# Substitutions in a minibinder against a Mut7-C RNAse domain-containing protein

The target was a Mut7-C RNAse domain-containing protein from Flavobacteriaceae.

Target sequence: MASATLNRRLRKFSESLFSKYKRSNKLPSTIIGVEHHEIQAVDHSGKYPKDLCTKLETELLKIAPLGEKGIDNYVGCCCEVRASNQLILLRLSIPISDLKFTRAIRPRTGQTIKRCQNCKQVFG

Starting minibinder sequence: MTVRIRGDDFTIEVVDDEPTVSSTASTLDYDTIADAIVDSDYENILAFAADPSDTGSSLTVRLLLKDDDSDDYVEVEVTLELQ

Predicted starting complex, target first:
């Protein structure tokens, strides 16, 4: 279960994104937080990371090329991948299986969003 | 970009990717840094790590900061000395 501090940060991130993208279709559909011991990250769904760590890239390419349609979404574009990449770039030794996630939420509504099948394959 | 992280007894400021820190703290840990970040410019701080030194005399904080509306980021590292 993700820490209370990470959940508070995710809520603030949601509020900031909503404020910045008020009545725009630029508002990301989903955000998430991730942590491992003394490291945490937040991010939203969007383009697959430009600087993608090898660990994540290896798993994602088992599904389909980056940015192409995978099982049920575009590979590398989910918030889980983007947030995990930020965290792993700060400490490359961290196994994907050790990552602890918040619930993924929709900034527009606050609703919890189910993990897509691409990300279930990568993160469980 | 400008990011300011302030606690009761420390500050981290980043201006044009150049960090400036101050610390009068006798103790600092990850949870203290995490709480200060929640009260700061959190939309520009995507990720952070807080690592104590082997001797416990300092805390190294690394930040991944969002540079603009792109997916690019800037990594900044600072060290907070403990008194």
């Amino acid at each position: 279960m993700a820490s209370a501090t990470l959940n508070r940060r995710l809520r603030k991130f949601s509020e900031s994104l909503f404020s910045k993208y008020k009545r725009s279709n630029k508002l990301p559909s989903t955000i998430i937080g991730v942590e491992h011991h003394e490291i945490q990250a937040v991010d939203h769904s969007g383009k697959y990371p430009k600087d993608l760590c090898t660990k994540l890239e290896t798993e994602l390419l088992k599904i389909a090329p980056l940015g192409e349609k995978g099982i049920d979404n575009y590979v590398g574009c989910c918030c889980e991948v983007r947030a995990s990449n930020q965290l792993i770039l700060l400490r490359l030794s961290i196994p994907i299986s050790d990552l602890k996630f918040t619930r993924a939420i929709r900034p527009r509504t606050g609703q919890t969003i189910k993990r897509c099948q691409n990300c279930k394959q990568v993160f469980g | 970009m400008t990011v300011r992280i302030r606690g009761d007894d420390f500050t981290i400021e980043v201006v044009d990717d150049e960090p400036t820190v101050s610390s009068t703290a006798s103790t600092l840990d990850y949870d203290t840094i995490a709480d200060a970040i929640v009260d700061s410019d959190y939309e520009n701080i995507l990720a952070f790590a807080a690592d104590p030194s082997d001797t416990g005399s300092s805390l190294t904080v690394r930040l991944l900061l969002k540079d603009d509306d792109s997916d690019d980021y800037v990594e900044v590292e600072v060290t907070l000395e403990l008194q």

Every structure and every effect on binding described here was computed, and none was measured in an experiment.

## The strand pairing and its flanks

The first variant carried A47N, made on the starting design as the reference. In the binder's fourth strand, A47 rested against target A41 and Q86. Predicted binding was far weaker, and the complex could not be modelled reliably. The space that held alanine's methyl group was probably too tight for a larger, polar amide.

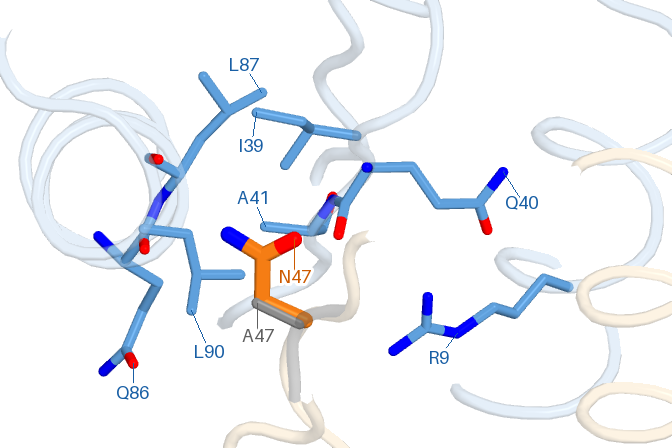
A47N laid onto the reference pose near target A41 and Q86, with the old side chain gray, the new one orange and target residues blue. Each close-up shows one of several predicted models, with close polar atoms joined by dashes; the text follows the consensus of the predictions, so the two can differ.

F48N altered the next position, where the binder's phenylalanine lay against target R9 and Q40 and formed backbone hydrogen bonds with Q40. The modelled interface deteriorated sharply, leaving no dependable arrangement to inspect. Asparagine lacks the ring's broad surface and favors strands less, either of which may have loosened the pairing.

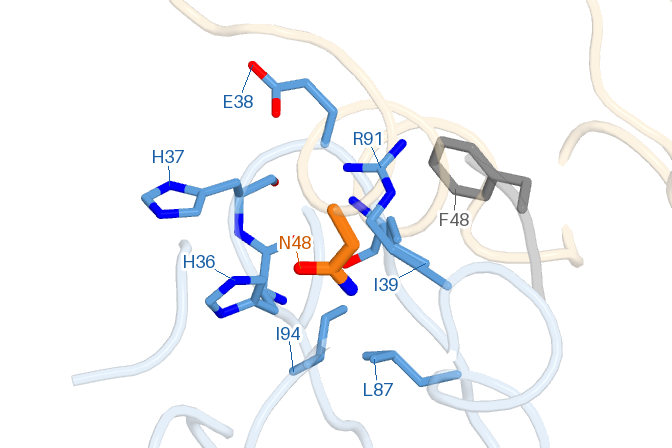
F48N laid onto the reference pose, with target H37, E38 and I39.

F48R replaced the same ring, beside target R9 and Q40, with a long, positive side chain. It was predicted to diminish binding greatly, and the binder's placement became uncertain. Repulsion from R9 was possible, but loss of the ring offered a simpler explanation for both results at this position.

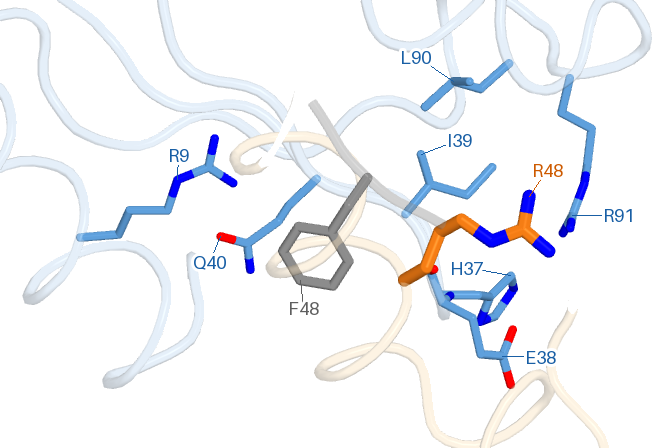
F48R laid onto the reference pose, with target R9, I39 and Q40.

Y30H/R62F changed two flanking binder residues. Y30, in the first helix, contacted target E38 and I39 and hydrogen-bonded to Q40. R62, in the fifth strand, leaned on target L90 and hydrogen-bonded to its backbone, close to the like-charged R91. This variant was expected to be a much weaker binder and gave no trustworthy complex. Histidine lacks tyrosine's reach and phenylalanine cannot donate arginine's hydrogen bond, so either substitution could have been responsible.

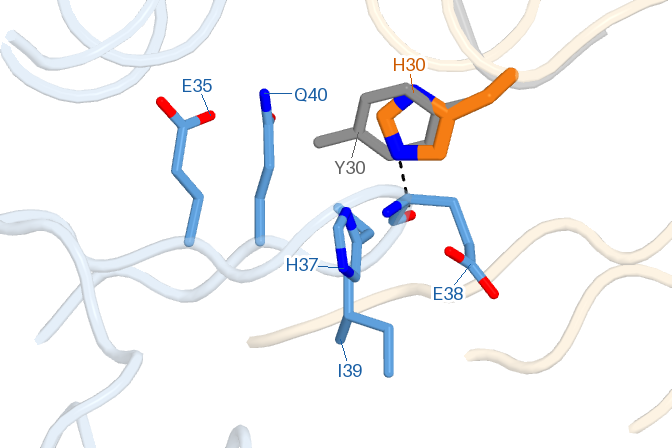
Y30H with target E38, I39 and Q40.

I45D lay in the loop entering the fourth strand, where the backbone of binder I45 hydrogen-bonded to target R9. Predicted binding was much weaker, with no well-defined docking. Aspartate could in principle make the same backbone bond, so that contact did not explain the result. Isoleucine may have helped hold the loop in shape.

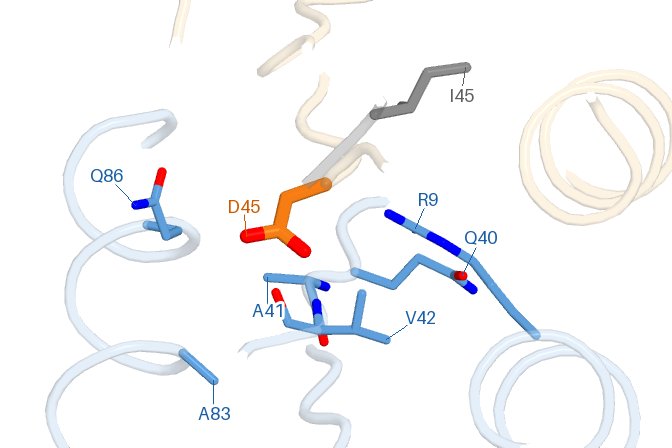
I45D laid onto the reference pose, with target R9, A41 and V42.

## The helix contacts and the sheet

D35E lengthened an acidic side chain in the binder's first helix that formed a salt bridge with target R8. The modelled interface improved, and this variant became the reference. The glutamate kept the bridge and added a hydrogen bond to target T5. Its extra methylene plausibly let it reach both partners, a benefit that could depend on the rest of the interface.

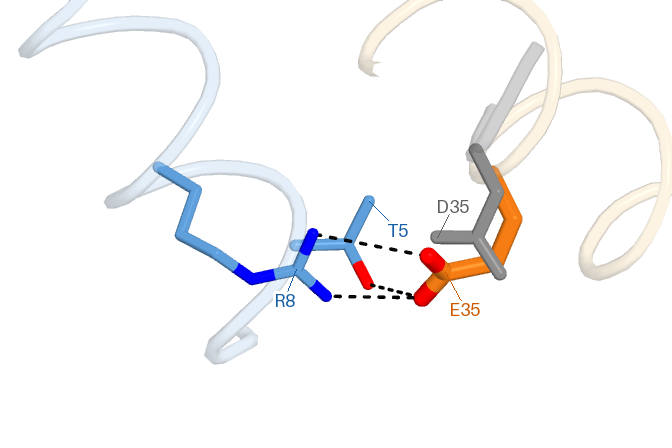
D35E with target T5 and R8.

A47V/Y73F enlarged the binder alanine facing target A41 and Q86 and removed the hydroxyl from Y73, a sixth-strand residue touching target L89. The pair was predicted to diminish binding severely, and no credible complex emerged. Valine is nonpolar, so crowding would account for both this result and A47N, although Y73F could also have contributed.

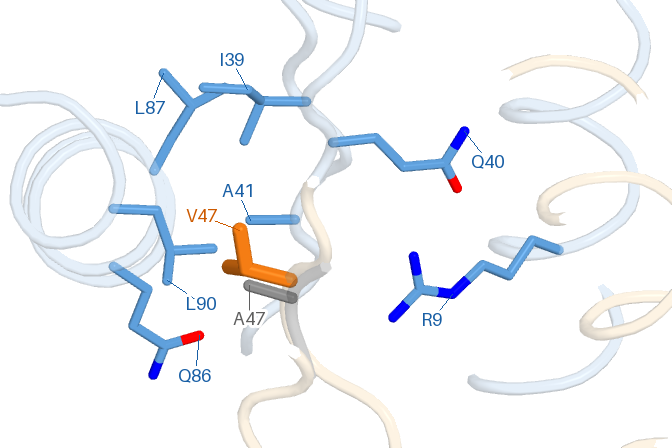
A47V laid onto the reference pose, with target A41, Q86 and L90.

L46V/F48E changed two residues in the binder's pairing strand. L46 touched target F13 and Q86, while its backbone hydrogen-bonded to R9 and V42. F48 paired with and lay against target Q40. Predicted binding was far weaker, and the model could not position the binder with confidence. Losing the ring was again a likely cause, now with an acid in its place, but the valine's share was unknown.

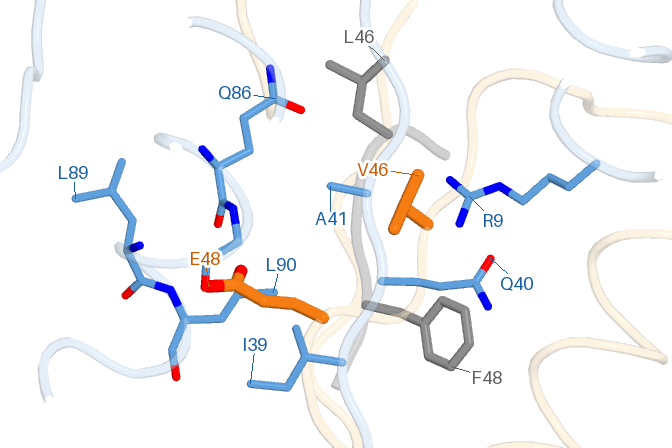
L46V/F48E laid onto the reference pose, with target R9, Q40 and Q86.

Y30N/E35I altered two contact points on the binder's first helix: Y30, against target E38, I39 and Q40, and E35, bonded to target T5 and R8. The modelled interface deteriorated drastically, and its geometry was unreliable. Asparagine offers much less surface than tyrosine, and isoleucine cannot form a salt bridge. Either loss, or both, may have unseated the helix.

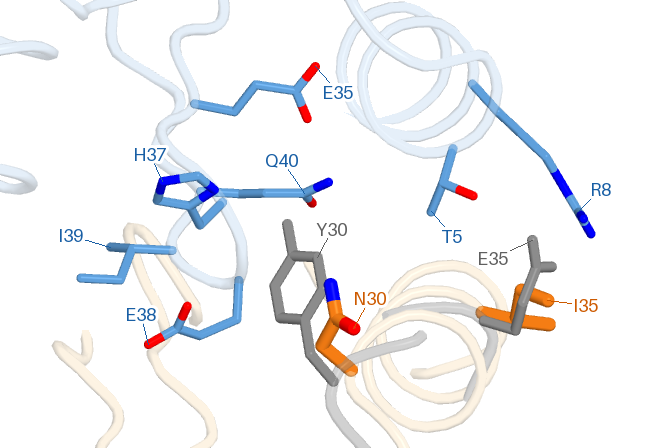
Y30N/E35I with target T5, R8, E38, I39 and Q40.

A47T/A50R replaced two alanines in the binder's fourth strand. A47 faced target A41 and Q86, and A50 formed backbone hydrogen bonds with target E38. This variant was expected to be a far weaker binder, with no convincing bound structure. Threonine branches like valine and fitted the idea of limited room at position 47, though the arginine's effect could not be separated out.

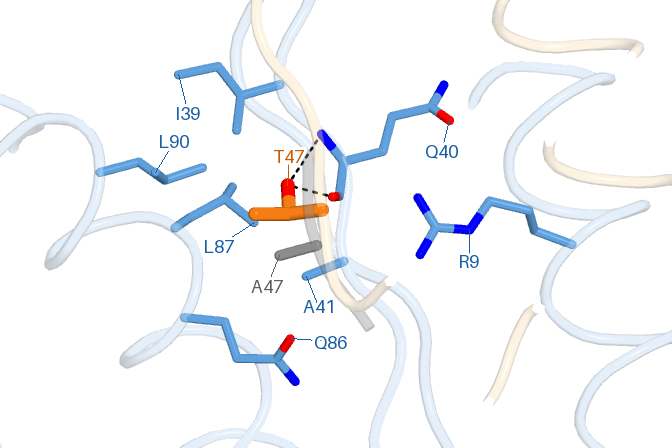
A47T with target A41, Q86 and L90.

## The rim of the interface

E75K reversed a charge in the binder's sixth strand, where E75 only grazed target L90. Predicted binding was essentially unchanged, and the reference was retained. The lysine made no lasting target contact, while binder Y30 gained a hydrogen bond to target E35. Position 75 was probably too peripheral for its charge to matter much.

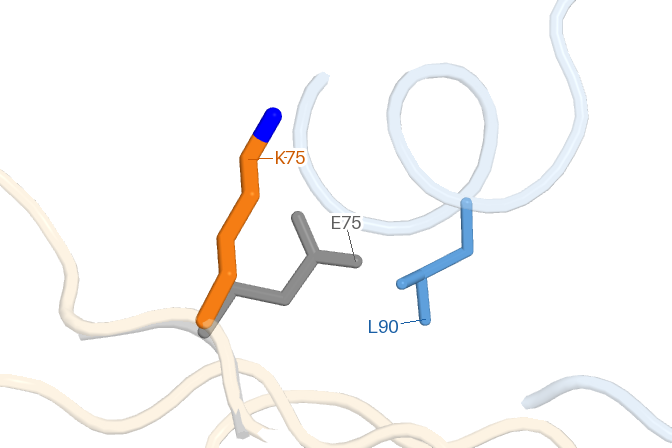
E75K with target L90.

A50S/D68E added a hydroxyl to binder A50, whose backbone paired with target E38, and lengthened the binder's loop residue D68, which formed a salt bridge with target K20. Together they were predicted to diminish binding, although both interactions survived. Binder Y30 gained a hydrogen bond to target E35 and binder A34 met target T5, while binder L46 lost touch with target F13. These mixed shifts did not clearly explain the decline.

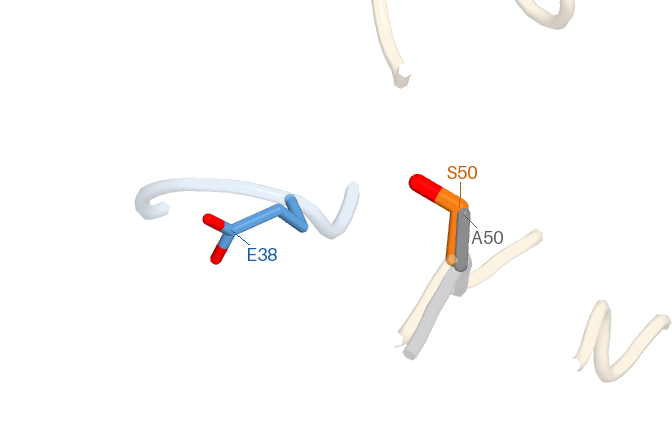
A50S with target E38.

Y30H/D72W combined histidine in place of the binder tyrosine beside target E38, I39 and Q40 with tryptophan in place of D72, a sixth-strand residue that only brushed target K50. The modelled interface deteriorated greatly, and the binding arrangement was left in doubt. Every variant that replaced Y30 had fared similarly, suggesting that tyrosine mattered, but each had also carried a second substitution.

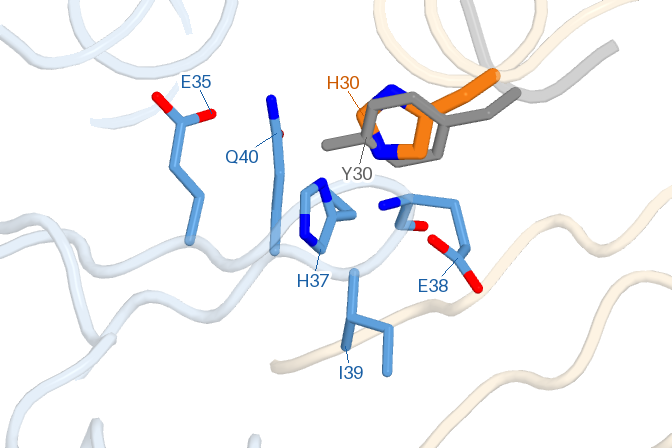
Y30H with target E35, E38, I39 and Q40.

## Around target V42 and the helix bearing K12

L46G/K66R removed one binder side chain and extended another. L46 contacted target F13 and Q86 and made backbone hydrogen bonds to R9 and V42, while K66, in the fifth strand, scarcely reached target H44. The pair was predicted to boost binding greatly and became the reference, with D35E carried along.

G46 kept the backbone bonds. R66 hydrogen-bonded to the backbone of target V42 and formed a salt bridge with D43, despite the like-charged R82 nearby. Elsewhere, the backbone of binder A47 gained a hydrogen bond to target Q86, binder Y30 bonded to target E35, and binder E35 settled against target T5. Glycine may have allowed a closer fit while arginine's guanidinium group supplied new polar bonds, but neither substitution was tested alone.

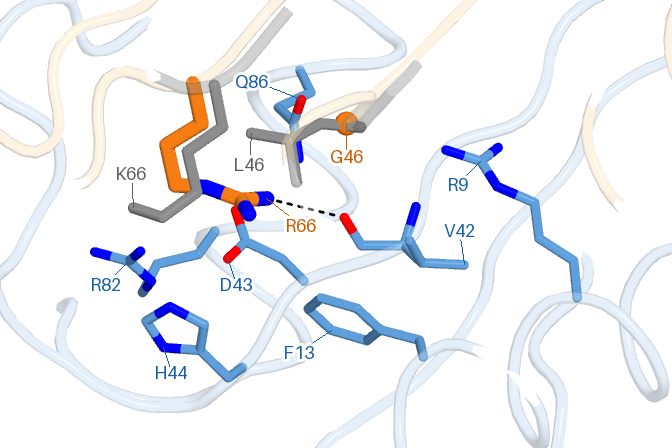
L46G/K66R with target R9, F13, V42, D43, R82 and Q86.

D41G removed the side chain of a binder loop residue that made only marginal contact with target K12. Predicted binding was much weaker, and no reliable complex was obtained. So faint a contact did not explain the result. Aspartate may have organized the loop leading to the pairing strand, which glycine would leave more flexible.

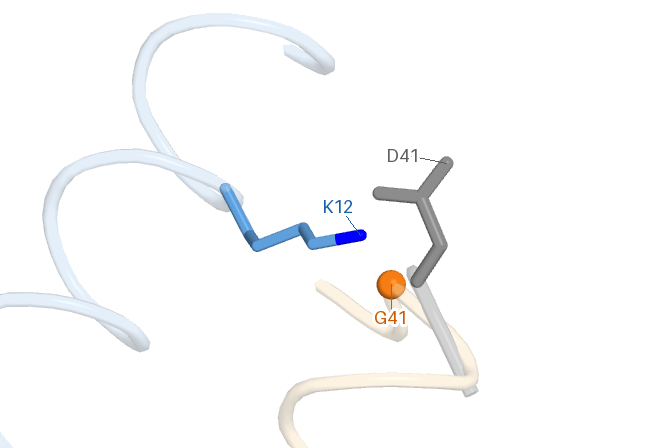
D41G with target K12.

V38A trimmed a residue in the binder's first helix that sat against target R9 and K12. The modelled interface held about level, so the reference stayed. A38 touched target T5 and R8, and its backbone hydrogen-bonded to K12. Binder A34 met T5, and binder D39 gained a salt bridge with R8 and a backbone bond to K12. However, binder Y30 lost its contacts with target E35 and I39, and binder E35 lost its hydrogen bond to T5. The helix apparently resettled, with gains offsetting losses.

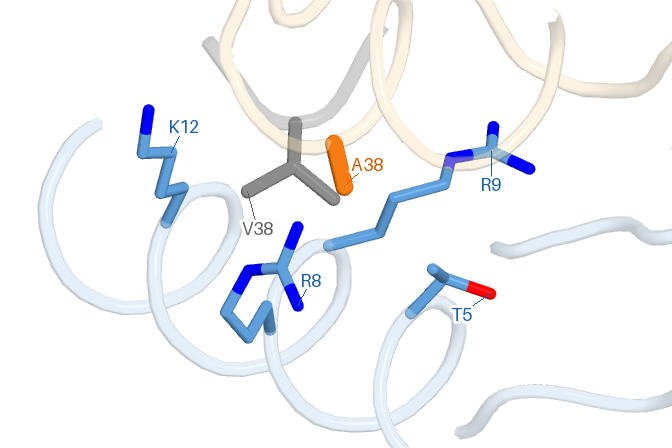
V38A with target T5, R8, R9 and K12.

E35D restored the binder's original aspartate where glutamate contacted target T5 and R8. Predicted binding was about the same, and the reference was kept. The salt bridge with R8 remained, but the T5 contacts disappeared, as did binder Y30's hydrogen bond to target E35. Glutamate's earlier advantage thus seemed to depend on context, perhaps fading once L46G/K66R was present.

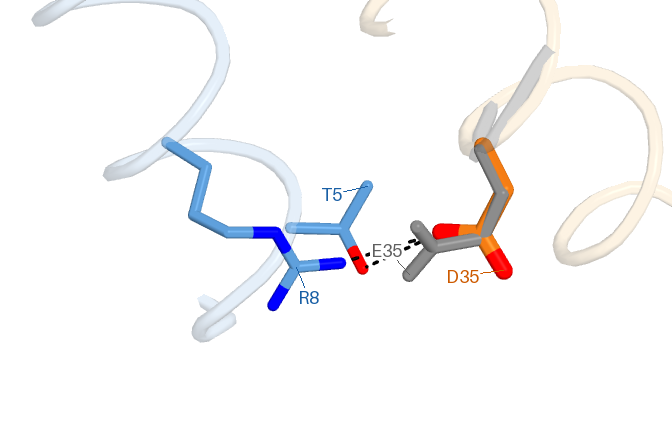
E35D with target T5 and R8.

## What this target wants from a binder

The best design carried D35E/L46G/K66R. It had a confidently modelled interface and was expected to be a far stronger binder than the starting design.

Its sequence: MTVRIRGDDFTIEVVDDEPTVSSTASTLDYDTIAEAIVDSDYENIGAFAADPSDTGSSLTVRLLLRDDDSDDYVEVEVTLELQ

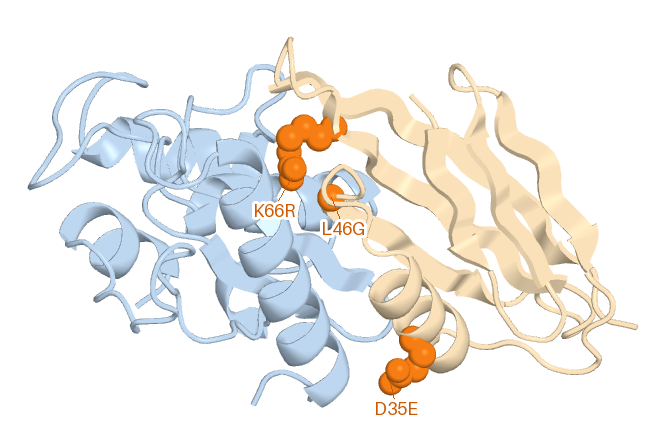
The whole final complex, with the target pale blue, the binder pale orange and side chains that differ from the start as orange spheres.

The predictions favor a binder strand, positions 46 to 50, whose backbone pairs with target V42, Q40 and E38. They favor a small alanine at 47, facing target A41 and Q86, and phenylalanine at 48, against Q40. Glycine at 46 was favored together with arginine at 66, which reached target V42 and D43.

On the binder's helix, the models support an acid of either length at 35 for target R8 and, less directly, tyrosine at 30 against target E38, I39 and Q40. Position 38 accepted valine or alanine, and peripheral position 75 accepted either charge. Binder R62 and L64 covered target L90, and acids at 51, 68, 71 and 72 met target R91, K20, R82 and K50, respectively, though none of these contacts was tested in isolation.

The predictions argue against enlarging binder A47, replacing F48 with a polar or charged residue, and making the loop substitutions D41G or I45D. Those loop positions appeared to matter even though their side chains did little directly at the target surface.